The binder, a nanobody, covered a surface of a TfoX/Sxy family protein from Actinomycetota in which methionine and phenylalanine side chains lay among loops with accessible backbone, bordered by lysines and arginines. All structures and binding effects described here, however plausible, were computed rather than measured.

Target sequence: MAYDEKLADRVREELGARKNIDEIKMFGGLCFTLNGNMACGVRKDGLLVRVAVDEFEQLLKQPGAHTMDMMAGRTPKGFIVVDGASVSTKPTLKKWVARGVAMAAAMPPKAKGKAKVKKKK

Starting binder: QVQLQESGGGLVQAGGSLRLSCAASGSDGSILSMGWYRQAPGKQRELLASIIGKTRTSYADSVKDRFTISRDNAKNTVYLQINSLKPEDTAVYYCNSEPLDDEYDFAQYWGQGTQVTVSS

The predicted pose of the binder on its target:
């Protein structure tokens, strides 16, 4: 589980006492879900944020923002990675976390707050 | 649906080496990462190494100097080279795959595991 624990603590502070927040270890990091939908995540190299697909291209112009580097398959347009240095101040982190929270809050609630390994067939 | 098949385990003397393989099949979706875990009897499953994206690797500190993860770009296959093996490395070694897409459907795919036994 190699992720920036200091950044994870800062994200927890920004999320505050919000209900229905869960933490899931995956993607080599720590993911934060709201009502079972991923809002953001913390990795060793920065912050993963869910974004609106129609805002993807514009948000990529923000400082330190880049696409997911996928092992295989297509690059998702619903996520942006922001370098840790570009979220080093509280206002910049708050802004990015709020984007991810807003996206997750707008999605239908899911029962996937806990990871279930579906080993089937 | 992703199916993962591990191979390469077995019995080896302390100081020896093994190369574990994990072949992924049945997936044409987006895969962010693949990696290796192990679980010794009575212990929790431990993340050892992963490949995230095309080339980024990550290792647990306990194995960083002895284990190397790699991939075959032409196949959805990852490898774990495990060197300088110690009896404490005895465990079942599992391959894992973690997809990510725009809808984010949390799922982890696991292989059946391959036993590594290190004798003194």
């Amino acid at each position: 589980m190699a992720y920036d624990e200091k950044l994870a603590d800062r994200v927890r502070e920004e999320l505050g006492a919000r209900k229905n927040i869960d933490e899931i270890k995956m993607f080599g990091g720590l993911c934060f879900t709201l009502n079972g939908n991923m809002a953001c995540g913390v990795r060793k190299d920065g912050l993963l944020v869910r974004v609106a697909v129609d805002e993807f291209e514009q948000l990529l112009k923000q400082p330190g923002a880049h696409t997911m580097d996928m092992m295989a398959g297509r690059t998702p347009k619903g996520f942006i990675v922001v370098d840790g240095a570009s979220v080093s101040t509280k206002p910049t982190l708050k802004k990015w976390v709020a984007r991810g929270v807003a996206m997750a809050a707008a999605m239908p609630p899911k029962a996937k707050g806990k990871a279930k390994v579906k080993k089937k067939k | 649906q992703v199916q993962l098949q591990e191979s390469g385990g077995g019995l080896v003397q302390a100081g020896g080496s093994l190369r574990l393989s994990c072949a992924a099949s049945g997936s044409d979706g987006s895969i962010l990462s693949m990696g290796w875990y192990r679980q010794a009897p009575g212990k929790q499953r431990e993340l050892l190494a992963s490949i995230i994206g095309k080339t980024r690797t990550s290792y647990a500190d306990s194995v960083k100097d002895r284990f190397t993860i790699s991939r075959d770009n032409a196949k959805n296959t990852v490898y774990l080279q495990i060197n300088s093996l110690k009896p404490e490395d005895t465990a079942v070694y599992y391959c894992n795959s973690e997809p990510l897409d725009d809808e984010y459907d949390f799922a982890q795919y696991w292989g059946q595991g391959t036993q590594v036994t290190v004798s003194s």

Numbering is sequential along each chain. Initially, CDR1 and CDR2 lay mainly along the target's M68–R74 loop, while CDR3 reached across target M26, F27, M38 and F79. Each round modified the reference, the best design so far, and replacements were carried forward only if they improved on it.

In round 1, adding Y104->L to CDR3 was predicted to leave binding about the same. The tyrosine had rested against target M38 and R50, whereas leucine only grazed R50 and K110, and binder I31 gained contact with target A72. The ring's packing therefore appeared dispensable.

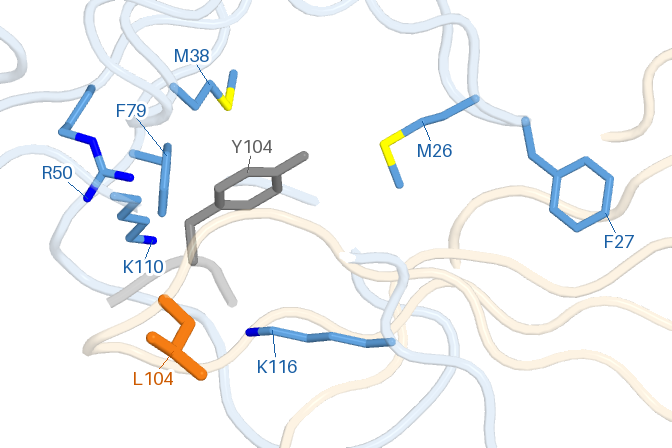
Y104->L, with the old side chain in gray, the new one in orange, and target residues including M38, R50 and K110 in blue. The close-ups each come from a single predicted structure, whose polar contacts are dashed; the discussion ignores those that don't recur across predictions.

Against the reference, I31->Y + R56->N + D101->F + E103->Y likely lost heavily on binding in round 2. The variant could not be placed reliably on the target. Binder I31 had packed against target M71 and paired with the backbone of M71 and A72, and binder R56 had formed a salt bridge with target D45. The two acidic residues had made only marginal contact, but no single replacement could be blamed.

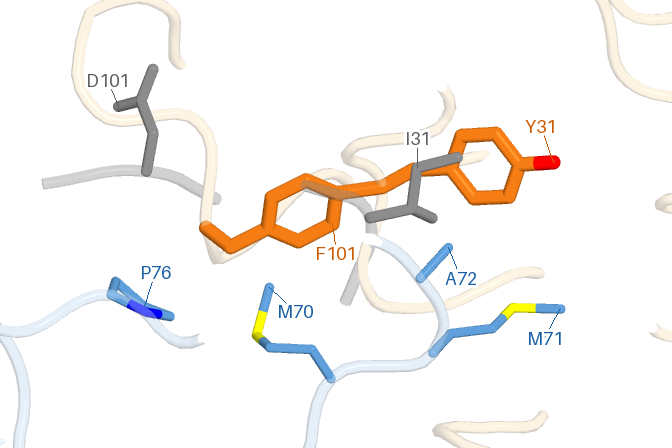
I31->Y and D101->F, laid onto the earlier pose, with target M70, M71, A72 and P76.

Carrying Q108->R in round 3, the binder was predicted to bind better, and it became the reference. The CDR3 glutamine had only brushed the target, whereas arginine hydrogen-bonded to the backbone of target K25 and lay against M26. Its longer side chain probably brought a donor within reach of the backbone while offering methylene groups to the methionine.

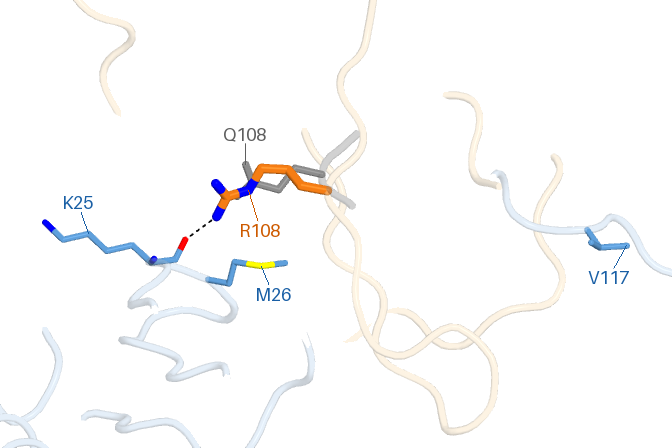
Q108->R with target K25, M26 and V117.

In round 4, adding S30->N to CDR1 was expected to weaken binding. Serine had hydrogen-bonded to the backbone of target R74, a bond the larger amide did not reproduce, perhaps for reasons of geometry. Binder L100 also lost contact with target F27 and M68, and binder K54 lost a hydrogen bond to the target's M70 backbone.

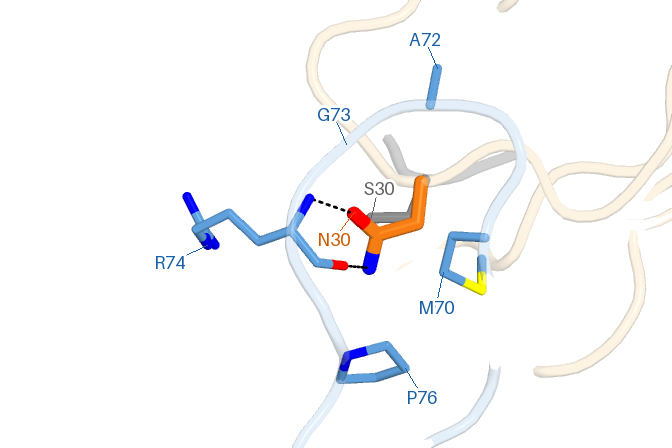
S30->N with target M70, G73 and R74.

Against the reference, A107->Y likely lost on binding in round 5. Where the CDR3 alanine had scarcely met the target, tyrosine packed against and hydrogen-bonded to target K118. However, binder F106 parted from target I24 and the K54 bond disappeared, suggesting that the new peripheral contact came at the expense of existing ones.

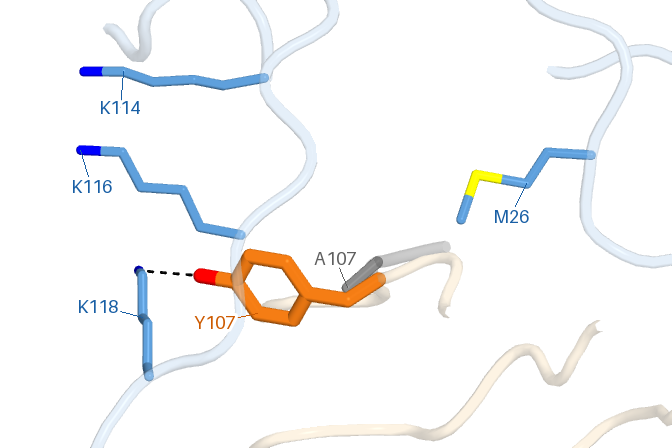
A107->Y with target M26, K116 and K118.

Carrying E98->M in round 6, the binder was predicted to bind far worse. Methionine preserved this CDR3 position's packing against target M26 and F27, but lacked the glutamate's hydrogen bond to the F27 backbone. The pose shifted, again costing the K54 bond and the contact with target I24. The carboxylate probably fixed the loop's position in a way that nonpolar contact could not.

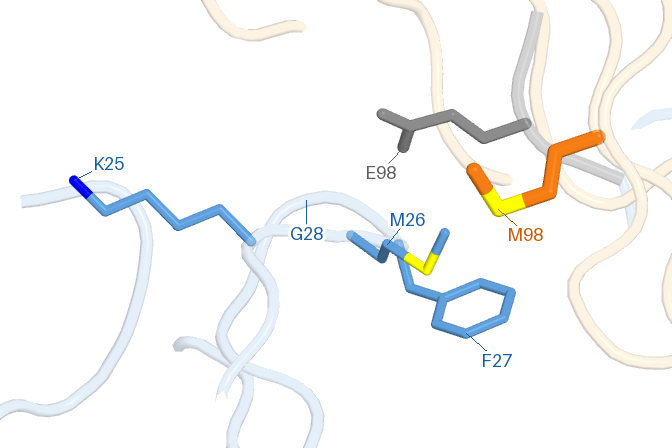
E98->M with target K25, M26, F27 and G28.

In round 7, adding L100->M + D101->N + E103->K + F106->P to CDR3 was expected to weaken binding. Methionine kept leucine's contacts with target F27, M68 and F79, and positions 101 and 103 stayed peripheral. Proline gave up the phenylalanine's packing against target I24, M26, T33 and M38, a plausible cause, although it was not tested alone.

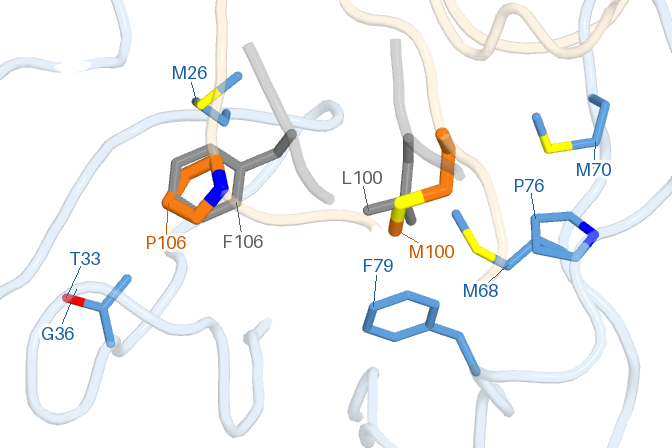
L100->M and F106->P with target M26, T33, M68 and F79.

Against the reference, G53->V likely lost on binding by a wide margin in round 8, and no dependable model of the complex emerged. This CDR2 glycine had sat lightly against target D69, M70 and M71. A branched side chain may have lacked room there, or the loop may have needed glycine's backbone freedom.

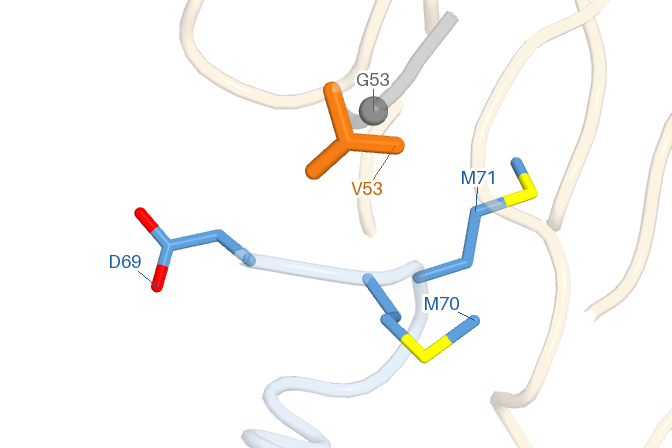
G53->V with target D69, M70 and M71.

Carrying S58->Y + L100->I + E103->R + F106->G in round 9, the binder was predicted to bind far worse. Isoleucine maintained the hydrophobic contacts at 100, and positions 58 and 103 hardly engaged the target. Glycine removed the packing at 106, binder E98 no longer packed against target F27, and binder R108 lost its bond to target K25. CDR3 seemed to have loosened, though the four effects could not be separated.

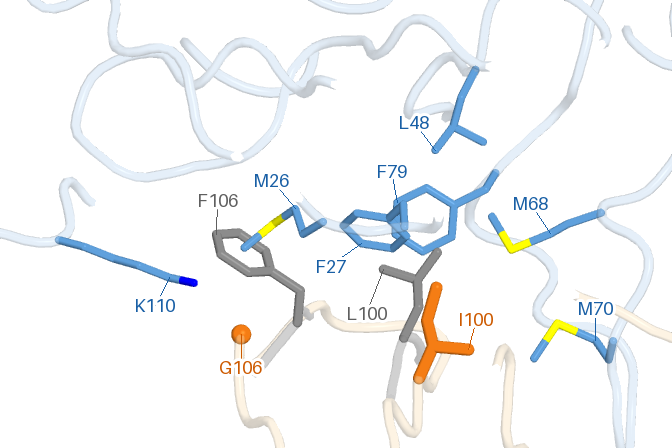
L100->I and F106->G with target M26, F27, M68 and F79.

In round 10, adding L32->P + E98->I + Y104->F + D105->E was expected to weaken binding. The binder adopted a different pose, with positions 32 and 98 both withdrawn from target F27 and their other partners. Binder F104 instead met target M38, M68, M70 and F79, while E105 kept the aspartate's salt bridge to target K110 but not that to R50. The new packing apparently failed to compensate.

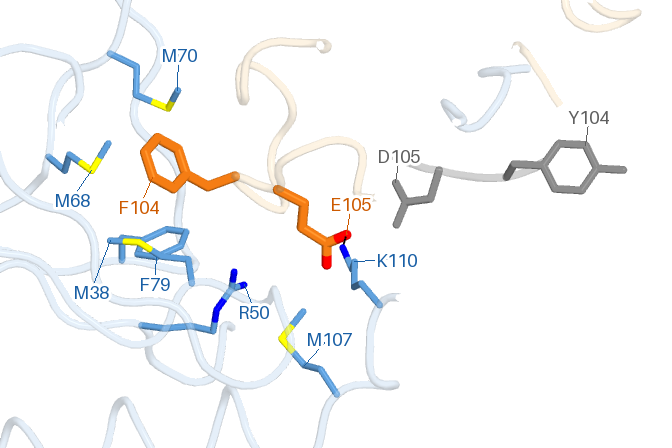
Y104->F and D105->E with target M38, R50, F79 and K110, the old binder laid onto the new pose.

Against the reference, S50->G likely lost on binding in round 11. This CDR2 serine had made no consistent target contact, so the effect was presumably indirect. Target F27 exchanged binder L32 and L100 for binder S33 and Y37, suggesting that the serine had helped shape the site holding the ring.

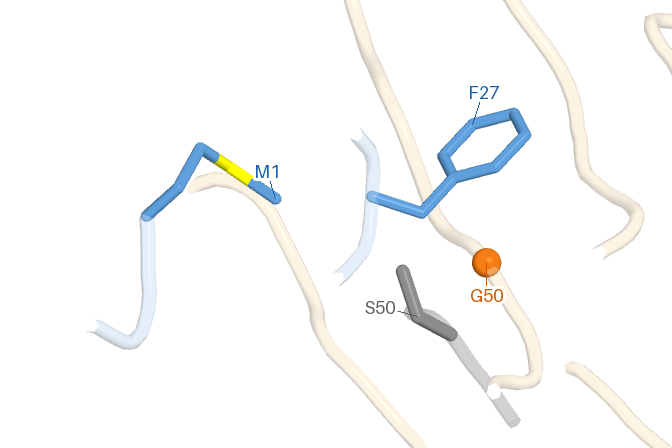
S50->G with target M1 and F27.

Carrying L32->V in round 12, the binder was predicted to bind far better, and it became the reference. Both CDR1 side chains packed against target F27, M68 and M70, and binder F106 actually lost contact with target I24, so the contacts did not explain the gain. The shorter valine may have fitted the same hydrophobic cluster with less strain.

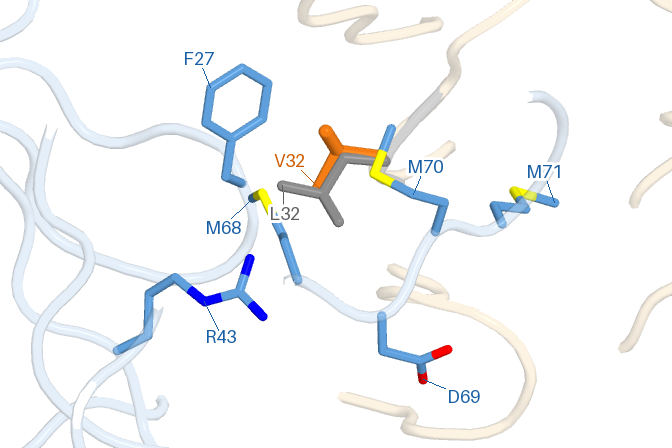
L32->V with target F27, M68 and M70.

In round 13, adding D102->F to CDR3 made little difference to predicted binding. The aspartate had no persistent partner in the reference, and phenylalanine merely skimmed target R74, while binder I52 lost contact with target F27. The ring apparently found no hydrophobic surface to cover.

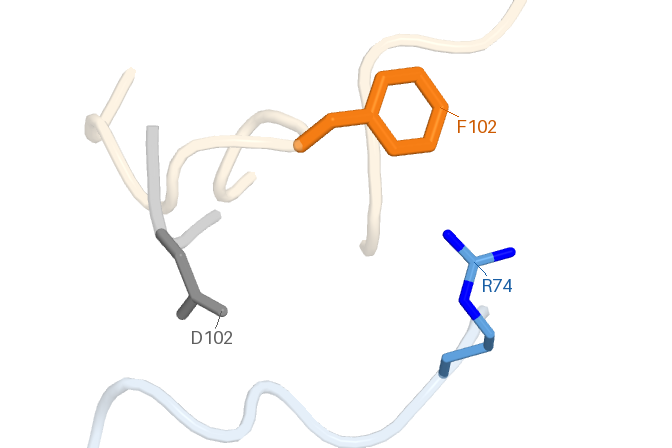
D102->F with target R74, the old binder laid onto the new pose.

Against the reference, G29->D + S58->D + P99->L + E103->N likely won on binding in round 14, and all four were retained. In CDR1, D29 hydrogen-bonded through its backbone to target R74, while the other three touched the target only lightly. Binder R56 gained bonds to the backbone of target A2 and G28, and binder K54 met target G73, although the bonds from binder S30 to target R74 and from binder I31 to target A72 were lost. The benefit may have come from this resettling of the loops, with no one replacement demonstrably responsible.

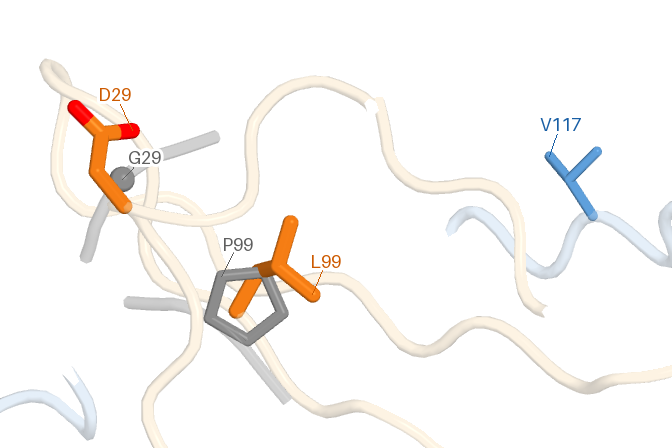
G29->D and P99->L with target V117.

Carrying F106->Q in round 15, the binder was predicted to bind like the reference. Glutamine kept the CDR3 ring's contacts with target M26, F27 and M38, lost T33, and hydrogen-bonded to the G36 backbone. The polar bond may have offset the reduced packing.

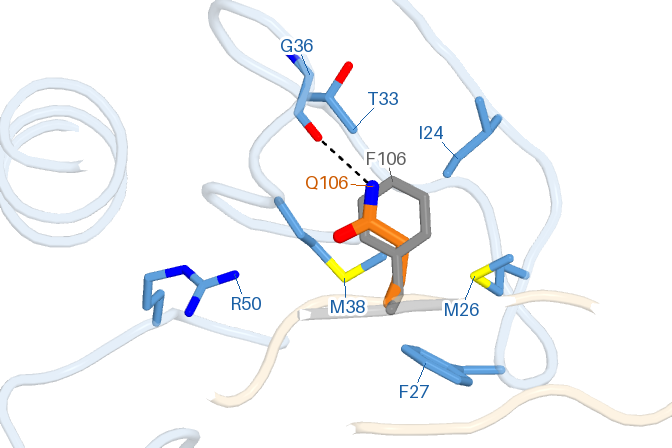
F106->Q with target M26, F27, G36 and M38.

In round 16, adding F106->I was expected to leave binding essentially unchanged. Isoleucine also covered target M26, F27 and M38, without the hydrogen bond. Position 106 thus seemed to need enough bulk to reach these residues, which proline and glycine had not supplied, rather than aromaticity.

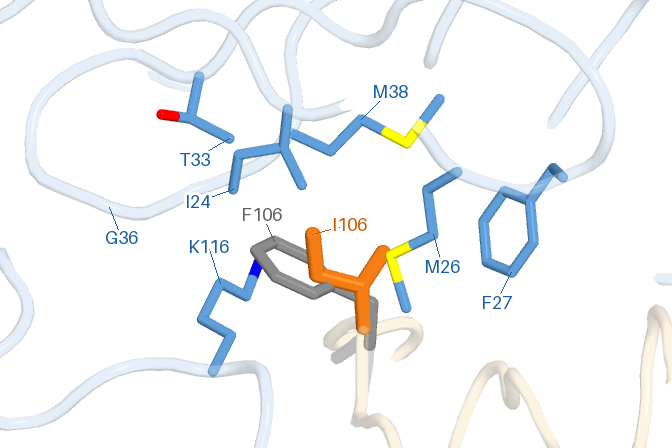
F106->I with target M26, F27, T33 and M38.

Against the reference, V32->A + S33->T + K54->R + Y104->G likely tied on binding in round 17. Alanine still met target F27 and M70, threonine remained marginal, and arginine kept lysine's contacts with target D69 and G73. Glycine forfeited what had become an extensive tyrosine site involving target R50, V53 and P76–F79. New bonds from binder D102 to target R74 and from binder N103 to target R50 may have compensated.

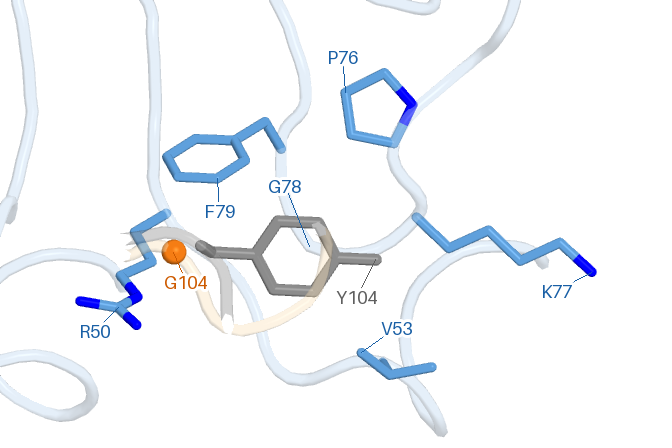
Y104->G with target R50, V53 and P76–F79.

The best design was that of round 14, which combined G29->D + L32->V + S58->D + P99->L + E103->N + Q108->R. Its interface was modelled with confidence, and it was predicted to bind far better than the starting nanobody.

Final binder: QVQLQESGGGLVQAGGSLRLSCAASGSDDSIVSMGWYRQAPGKQRELLASIIGKTRTDYADSVKDRFTISRDNAKNTVYLQINSLKPEDTAVYYCNSELLDDNYDFARYWGQGTQVTVSS

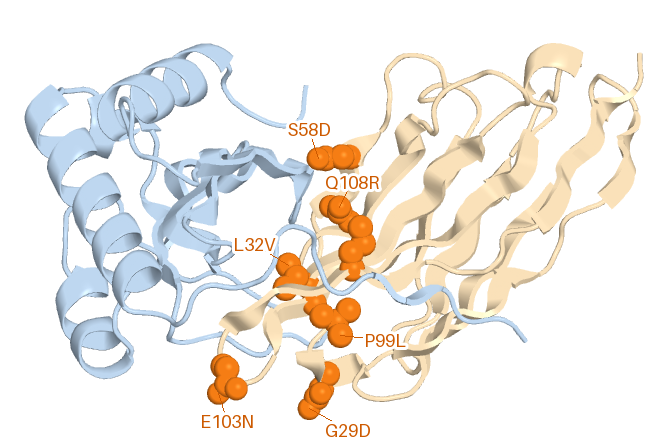
The final complex, with the target in pale blue, the binder in pale orange and side chains that differ from the start as orange spheres.

Overall, the predictions favored well-fitted nonpolar side chains over the target's methionines and phenylalanines, secured by hydrogen bonds to its backbone. Target F27, M68 and M70 were best served by a compact valine at binder position 32 alongside an aliphatic residue at 100, while binder I31, M34, I51 and framework R71 surrounded target M71. Along target K25–F27, the models preferred glutamate at binder position 98 and arginine at 108, each combining packing with a bond to the backbone. Position 106 called for a substantial side chain, with F, I and Q comparable, whereas 102 and 104 were tolerant. The predictions disfavored a nonpolar residue at 98, valine in place of binder G53, asparagine at 30, glycine at 50 and tyrosine at 107. Proline at 32 and proline or glycine at 106 also looked best avoided, although they were seen only in combination with other replacements.